Designing a minibinder against ribosomal protein P2

The target is ribosomal protein P2 from Campylobacterota: MDLNQLLQLGASMIKNNSDEATSGLDTDAISGALSKVFGGEGGDLDLGALVQQFAKGGLGDLVQSWLGEGQNAPVDPEQLESALGSEKVEAFAQELGISVESARKALADAVPEVVDKATPAGSDMLSNLLDQVGGIEGALGMLGKMFGRG

The starting minibinder is: SRLMRRERAHFIAKNVLPMIVFATEAEEGGTEEAKERARRKFRETVEANVRKHPQFAAIGEYLLRSFDEIISGL

Here is the predicted structure of the unmutated complex.
């Protein structure tokens, strides 16, 4: 599954999430807005920053369920906004012309599934991302910068 | 082989995300207990992944050592 397919999956979940505000939206429009939430101008997915934000918000166990095998733990829309940041939720709402409440609900439905589906063993998503950062040394260098003094 | 390199890259990347989560939890906790809990959680995660892919055991040990260095520097 590539990034575009992943974003289309998330968009389909949002379109079908029982909120009438999102059911009438174009799937490509939802997919485009969703890509910006994941940091994805130019098609990049910044999972590292996302998982760090959730862990800082006290939601480490929640995001671990999405990264692991087994059931995705659901996230409350207000917990989602707290971790993701109101700016991203508001930008998503504004781009789609929906309320902030509908944006929170939509993202709470989509984000856990998108994170979960980015990590399966059969996906090229993570291996391609590792190559882009310079392999294991690049990834460990990034971690050193995120948490280090040097 | 090209397939082996892809599988290795996936294994590495899959374990890097838990590294971020657990290091963040240790940093936010700020205690030696929080740091030790993060080390234990990451070791358990790596060991589970190595059981599924034993060919990457050496990479798993490298990731564990690298994580210990990160935690020790907090």
């Amino acid at each position: 599954m590539d990034l575009n397919q992943l974003l289309q999956l998330g968009a389909s979940m949002i379109k079908n999430n029982s909120d009438e505000a999102t059911s009438g939206l174009d799937t490509d429009a939802i997919s485009g807005a969703l890509s910006k939430v994941f940091g994805g101008e130019g098609g990049d997915l910044d999972l590292g920053a996302l998982v760090q934000q959730f862990a800082k918000g006290g939601l480490g166990d929640l995001v671990q369920s999405w990264l692991g095998e087994g059931q995705n733990a659901p996230v409350d829309p207000e917990q989602l906004e707290s971790a993701l940041g109101s700016e991203k939720v508001e930008a998503f709402a504004q781009e789609l012309g929906i309320s902030v409440e509908s944006a929170r609900k939509a993202l709470a439905d989509a984000v856990p599934e998108v994170v979960d589906k980015a990590t399966p063993a059969g996906s090229d998503m993570l291996s391609n991302l590792l190559d882009q950062v310079g392999g294991i040394e690049g990834a460990l260098g990034m971690l050193g910068k995120m948490f280090g003094r040097g | 082989s090209r397939l082996m390199r892809r599988e290795r890259a996936h294994f590495i990347a899959k374990n890097v995300l838990p590294m971020i989560v657990f290091a963040t939890e240790a940093e936010e906790g700020g205690t030696e207990e929080a740091k030790e809990r993060a080390r234990r959680k990451f070791r358990e995660t790596v060991e589970a992944n190595v059981r599924k892919h034993p060919q990457f055991a050496a990479i798993g040990e490298y990731l564990l050592r690298s994580f210990d260095e990160i935690i020790s520097g907090l």

Every structure and binding outcome described here comes from computational prediction, not from measurement.

Problem. In the binder's first helix, P18 only grazes target Q64, while F22 rests against it. What does P18E/F22R do?

Solution. The pair is predicted to boost binding and becomes the running best. E18 still just brushes target Q64, R22 forms a salt bridge with target D61, and binder V21 loses its contact with Q64. Pairing opposite charges probably helps, though the two changes are not tested separately.

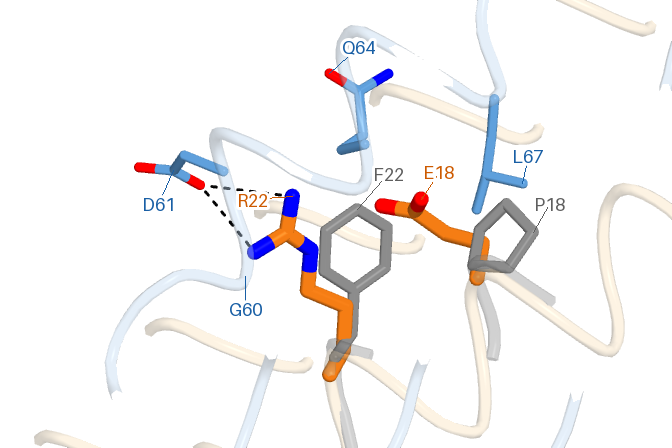
P18E/F22R beside target G60, D61, Q64 and L67, with old side chains gray, new ones orange and target residues blue. The close-ups each come from a single predicted structure, whose polar contacts are dashed; the text goes by what most predictions agree on, which may be fewer bonds.

Problem. Binder I20 sits among target V51, Q52, L143 and M146, and binder E27 lies against target F147. How does I20M/E27Y fare?

Solution. This variant is predicted to diminish binding and is set aside. Y27 keeps the contact with target F147. M20 reaches target G48 but gives up V51 and M146, and binder V16 loses target L143. Flexible methionine may fill this hydrophobic patch less well than branched isoleucine, although the tyrosine could also contribute.

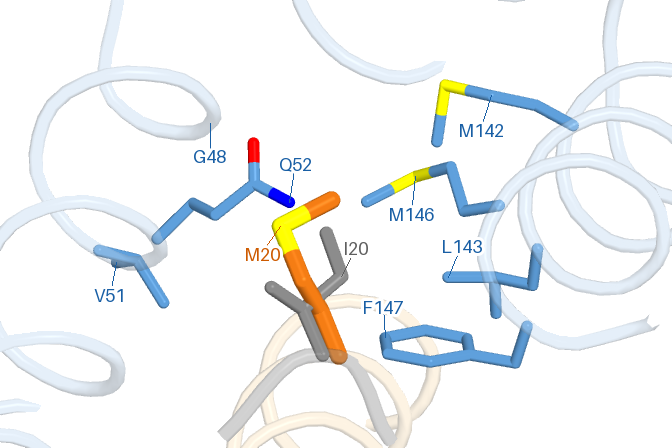
I20M among target V51, Q52, L143 and M146.

Problem. Binder R6 makes a salt bridge with target D124, and binder V21 touches target V51, A55 and G60. What follows from R6Q/V21Q?

Solution. Predicted binding is greatly diminished, so neither change stays. Q6 offers target D124 only a hydrogen bond. Q21 keeps target G60 and hydrogen-bonds to D61, but leaves V51 and A55, and other contacts rearrange. The new hydrogen bonds seem a poor trade for a charge pair and nonpolar packing.

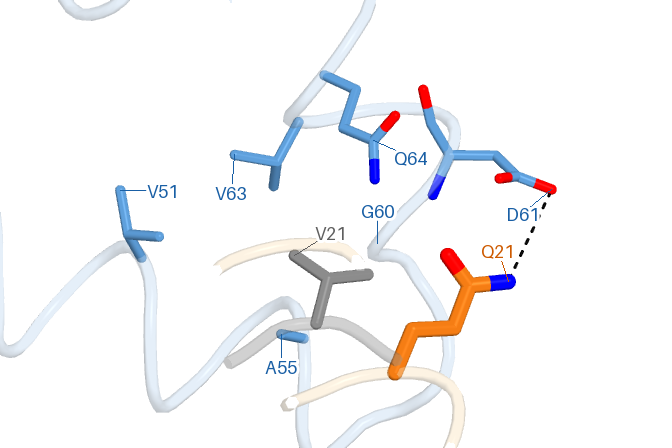
V21Q near target V51, A55, G60 and D61.

Problem. Binder E28, late in the first helix, leans on target K56. What happens with E28D, which keeps the charge on a shorter side chain?

Solution. The change is predicted to diminish binding sharply and is dropped. The binder can no longer be placed reliably on the target. Glutamate's reach toward the lysine may matter, but the contacts do not explain so large an effect.

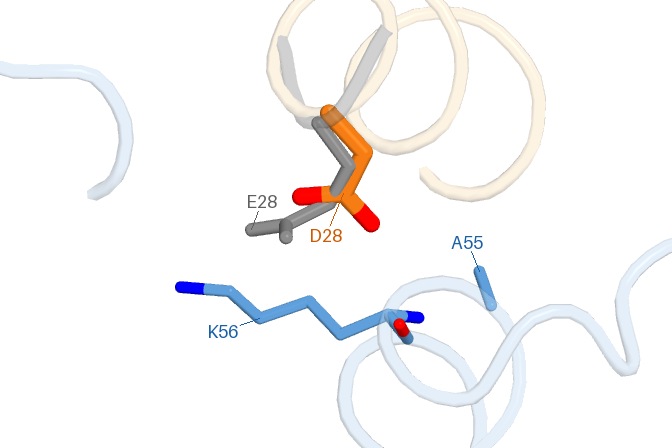
E28D beside target A55 and K56.

Problem. In the binder's third helix, L63 meets target I136. What should we expect from L63A?

Solution. Modelled binding is much diminished, and leucine stays. No dependable arrangement of the complex emerges. Alanine removes most of a hydrophobic side chain, which might cost both the contact with target I136 and some support between the binder's own helices.

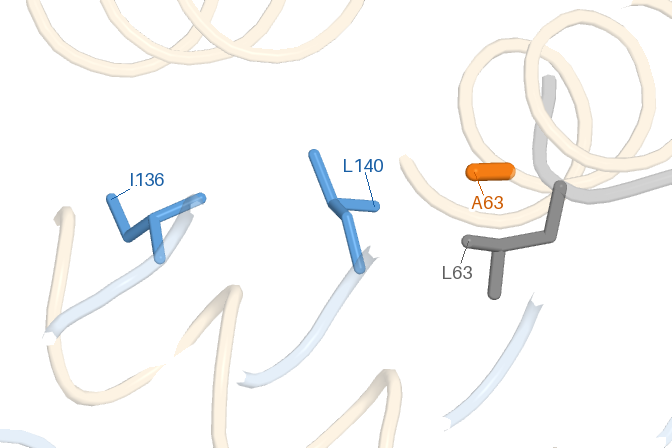
L63A with target I136 and L140.

Problem. Binder L17 nestles against target L47 and L67, while binder E28 touches target K56. How does the doubly aromatic L17W/E28Y compare?

Solution. It is predicted to diminish binding severely and is discarded. The binder's position becomes too uncertain to read contacts from. Tryptophan may be too bulky for the space by the target's leucines, but losing E28, already costly alone, could be enough.

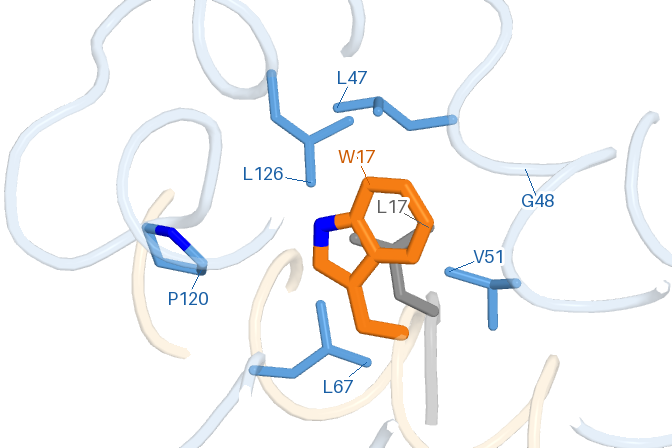
L17W near target L47, V51, L67 and L126.

Problem. Binder T24 is surrounded by target Q52, A55, K56 and F147. What comes of T24W?

Solution. Predicted binding diminishes steeply, leaving the running best unchanged. The calculation finds no trustworthy placement for the variant. A site that closely surrounds a small threonine probably has no room for an indole ring.

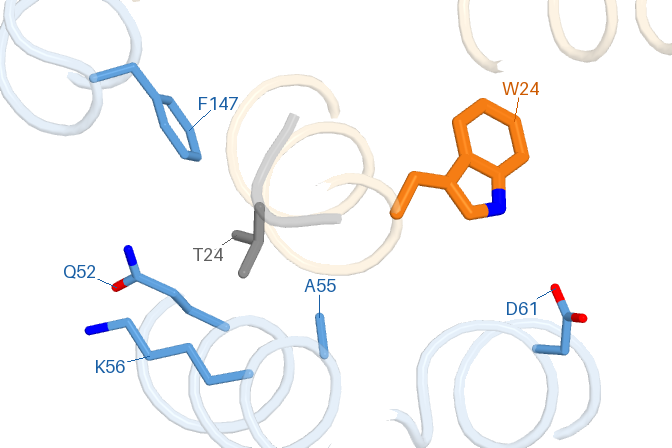
T24W, overlaid on the earlier design's pose, with target Q52, A55, K56 and F147.

Problem. Binder R22 pairs with target D61. What does R22W do?

Solution. Predicted binding is about the same, and arginine is retained. W22 lies across target G60, D61 and Q64. Binder R37 now forms a salt bridge with D61, while binder E25 escapes that residue's like charge and hydrogen-bonds to the target's G60 backbone. These gains may offset the lost charge pair.

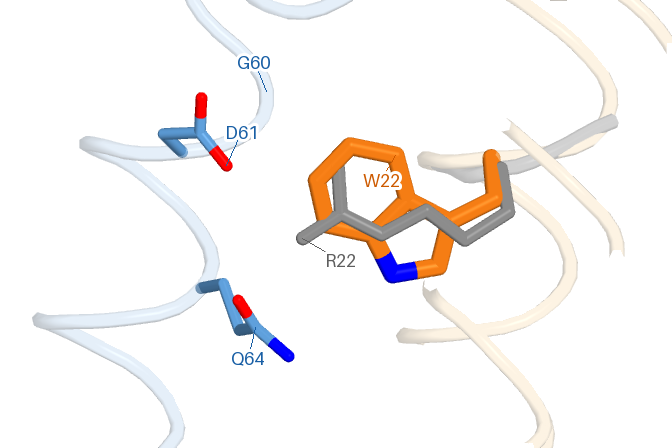
R22W beside target G60, D61 and Q64.

Problem. Binder K14 only skims target L67, G68, E69 and L126. How does K14L fare?

Solution. K14L is predicted to boost binding and joins the running best. L14 settles against target L67 and L126, and binder V21 gains contact with target V63. Despite the acidic residue nearby, this spot appears to suit a nonpolar side chain that can cover the target's leucines.

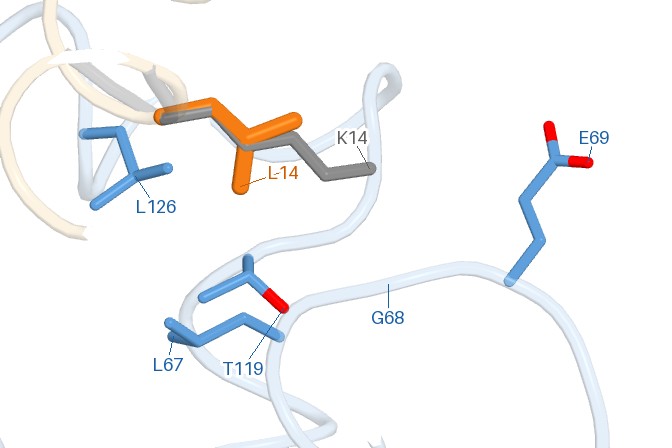
K14L near target L67, G68, E69 and L126.

Problem. Binder M19 contacts target L140 and L143, and binder I70, in the third helix, contacts target L143 and F147. What is the effect of M19L/I70N?

Solution. Binding is predicted to diminish, so the pair is not kept. L19 holds target L143 but loses L140, and N70 merely grazes target L140, G144 and R149. Farther off, binder R6 loses its salt bridge. Thinner cover of the target's hydrophobic C-terminal helix is a likely cause, and either change could be responsible.

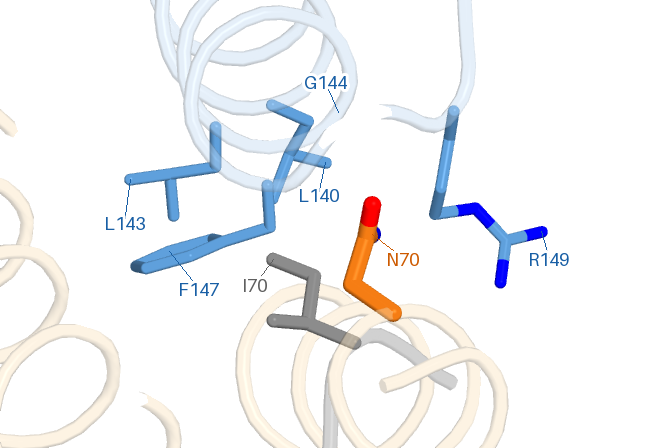
I70N with target L140, L143, G144, F147 and R149.

Problem. Binder I12 rests on target L130 and I136, and binder I20 on target G48, V51, Q52, L143 and M146. What happens when I12F/I20V enlarges one and trims the other?

Solution. Expected binding is greatly diminished, and both isoleucines remain. The model cannot settle on a bound arrangement. Phenylalanine may crowd its site, or valine may leave a gap; this variant cannot tell us which.

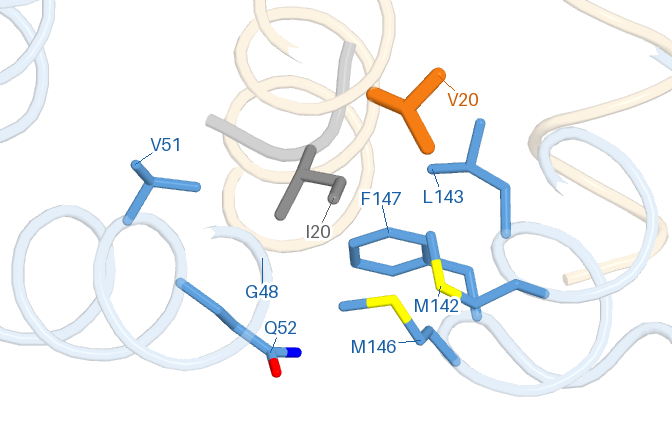
I20V, overlaid on the earlier design's pose, with target G48, V51, Q52, L143 and M146.

Problem. Binder A13 sits against target L126, whereas binder E69 has no lasting contact with the target. What does A13N/E69K bring?

Solution. The variant is predicted to diminish binding strongly and is rejected. N13 still meets target L126 and K69 finds no steady partner, but the binder shifts, and its H10 loses target P120 and L126. A larger, polar residue may disturb the close approach that alanine allows, though the charge reversal cannot be excluded.

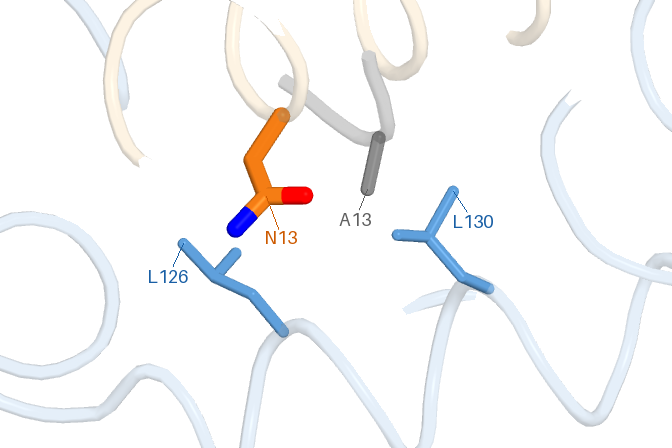
A13N beside target L126 and L130.

Problem. Binder M19 covers target L140 and L143, and binder E28 adjoins target K56. How does M19Q/E28Y turn out?

Solution. Computed binding diminishes by a wide margin, and the running best stands. There is no reliable complex to inspect. A polar amide probably suits the target's leucines poorly, but E28 is again replaced, so the loss cannot be assigned to M19Q alone.

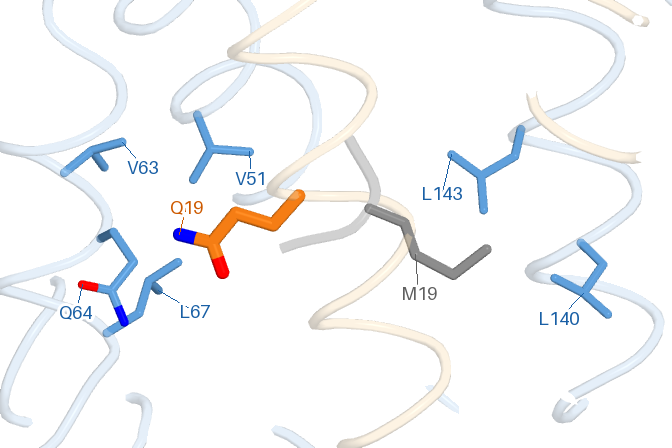
M19Q, overlaid on the earlier design's pose, with target residues including L140 and L143.

Problem. Binder V21 touches target V51, G60 and V63, and binder Y62, in the third helix, lies on target I136 and L140. What should we expect from V21I/Y62R?

Solution. Together they are predicted to boost binding, and both are carried forward. I21 keeps valine's partners and adds target Q64. R62 gives up target L140 but stays on I136 and forms a salt bridge with E137. Fuller packing, the new charge pair or both may account for the gain.

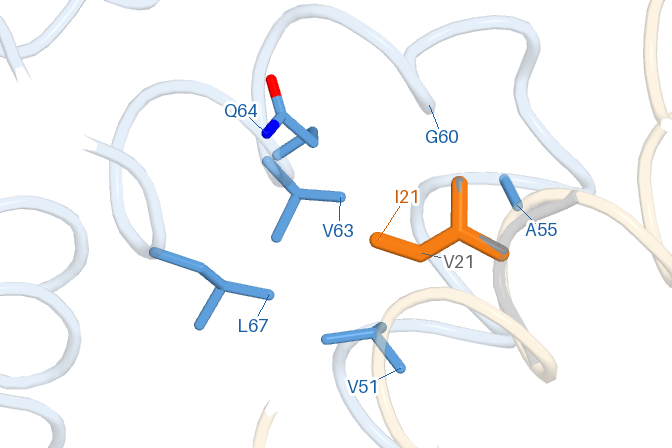
V21I among target V51, G60, V63 and Q64.

Problem. Binder E7, early in the first helix, makes no persistent contact with the target. What does E7Q do?

Solution. Predicted binding hardly moves, and the change is not adopted. Q7 also lacks a steady partner, while binder R6 exchanges its packing against target D124 for a backbone hydrogen bond with target S127. Position 7 seems too far from the target for its charge to matter much.

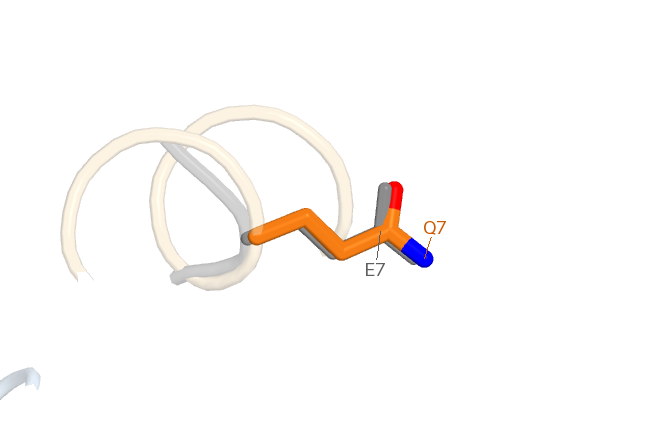
E7Q, with no target residue near enough to draw.

Problem. Binder S72, late in the third helix, has no regular partner on the target. What follows from S72D?

Solution. Modelled binding is essentially unchanged, so serine stays. D72 remains out of steady contact, and binder E27 slips off target F147. The added charge is presumably tolerated because it lies outside the interface.

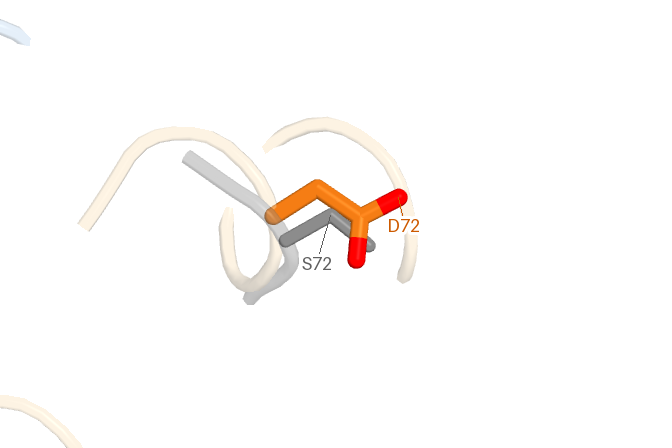
S72D, with no target residue close enough to show.

Problem. In the running best, binder E27 rests against target F147. How does the neutral amide of E27Q compare?

Solution. The two are predicted to bind about equally, and glutamate is kept. Q27 makes the same contact, while binder R6 loses its packing against target D124. Touching the aromatic ring apparently needs no negative charge.

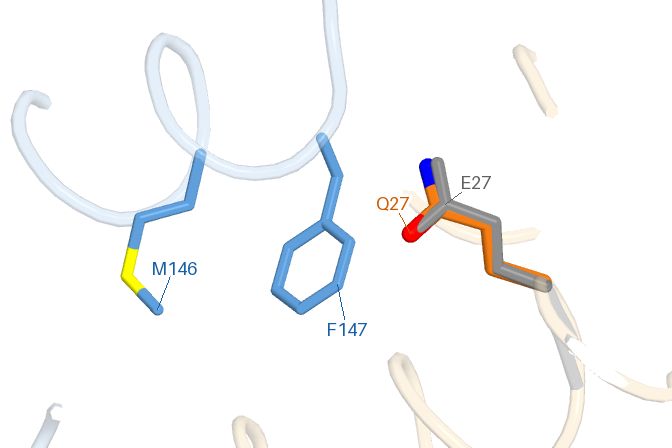
E27Q beside target M146 and F147.

Problem. What happens when E27K reverses the charge of that same binder residue next to target F147?

Solution. Predicted binding stays level, and the running best is unaltered. K27 only brushes target M146 and F147. Since acid, amide and base all perform alike, this contact probably contributes little.

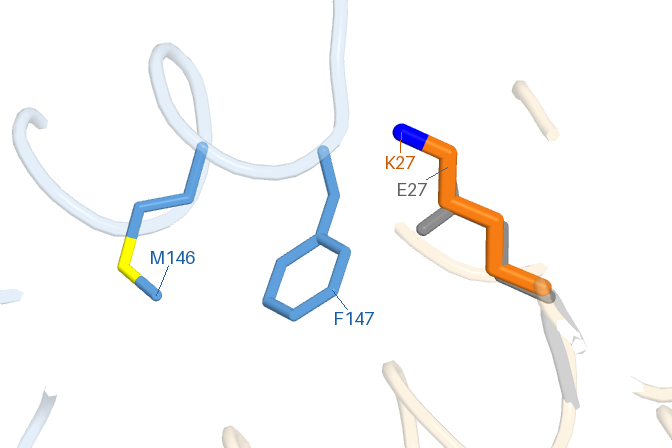
E27K beside target M146 and F147.

Problem. Binder L17 lies against target L47 and L67. What comes of L17H?

Solution. Histidine is predicted to diminish binding, so leucine remains. H17 keeps target L47 but trades L67 for V51, and binder H10 loses its hydrogen bond to the target's P120 backbone. A flat, polar ring likely fits this hydrophobic site less well than leucine.

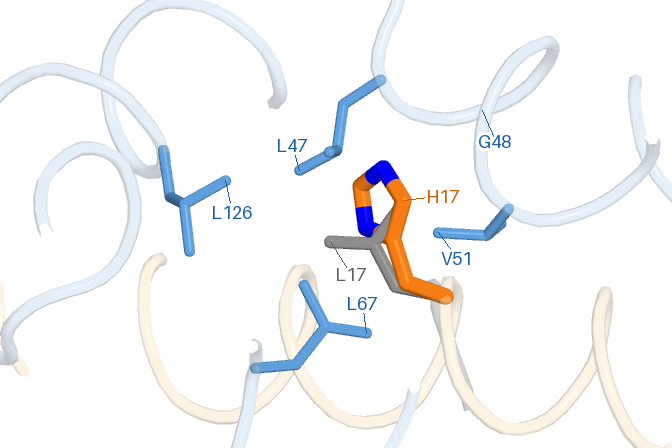
L17H near target L47, V51 and L67.

The overall best design carries K14L/P18E/V21I/F22R/Y62R. These changes are predicted to boost binding greatly over the start, and the interface is modelled with confidence. Its sequence is: SRLMRRERAHFIALNVLEMIIRATEAEEGGTEEAKERARRKFRETVEANVRKHPQFAAIGERLLRSFDEIISGL

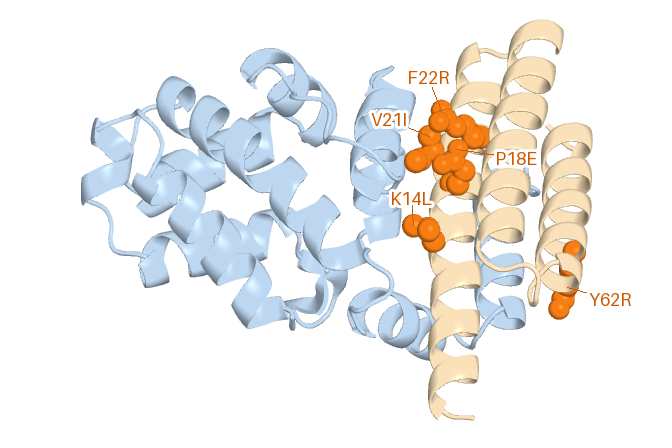
The whole final complex, with the target pale blue, the binder pale orange and side chains that differ from the start as orange spheres.

What, then, does this target want? The predictions favor a hydrophobic face along the binder's first helix: I12, L14, L17, M19, I20 and I21, set against target L47, V51, V63, L67, L126, L130, I136, L140 and L143. The third helix lends support through L63 and I70. Single changes back leucine at binder positions 14, 17 and 63, while the evidence for the others comes from pairs. Small residues appear to suit position 24 and, less certainly, position 13.

Around that face, the predictions favor long side chains of complementary charge: binder R6 with target D124, R22 with target D61, R62 with target E137, and E28 beside target K56. Tryptophan serves about as well at binder position 22, and positions 7, 27 and 72 tolerate changes of charge. The predictions argue against polar residues on the hydrophobic face, large rings at closely packed sites, trimming L63 and replacing E28, even with aspartate.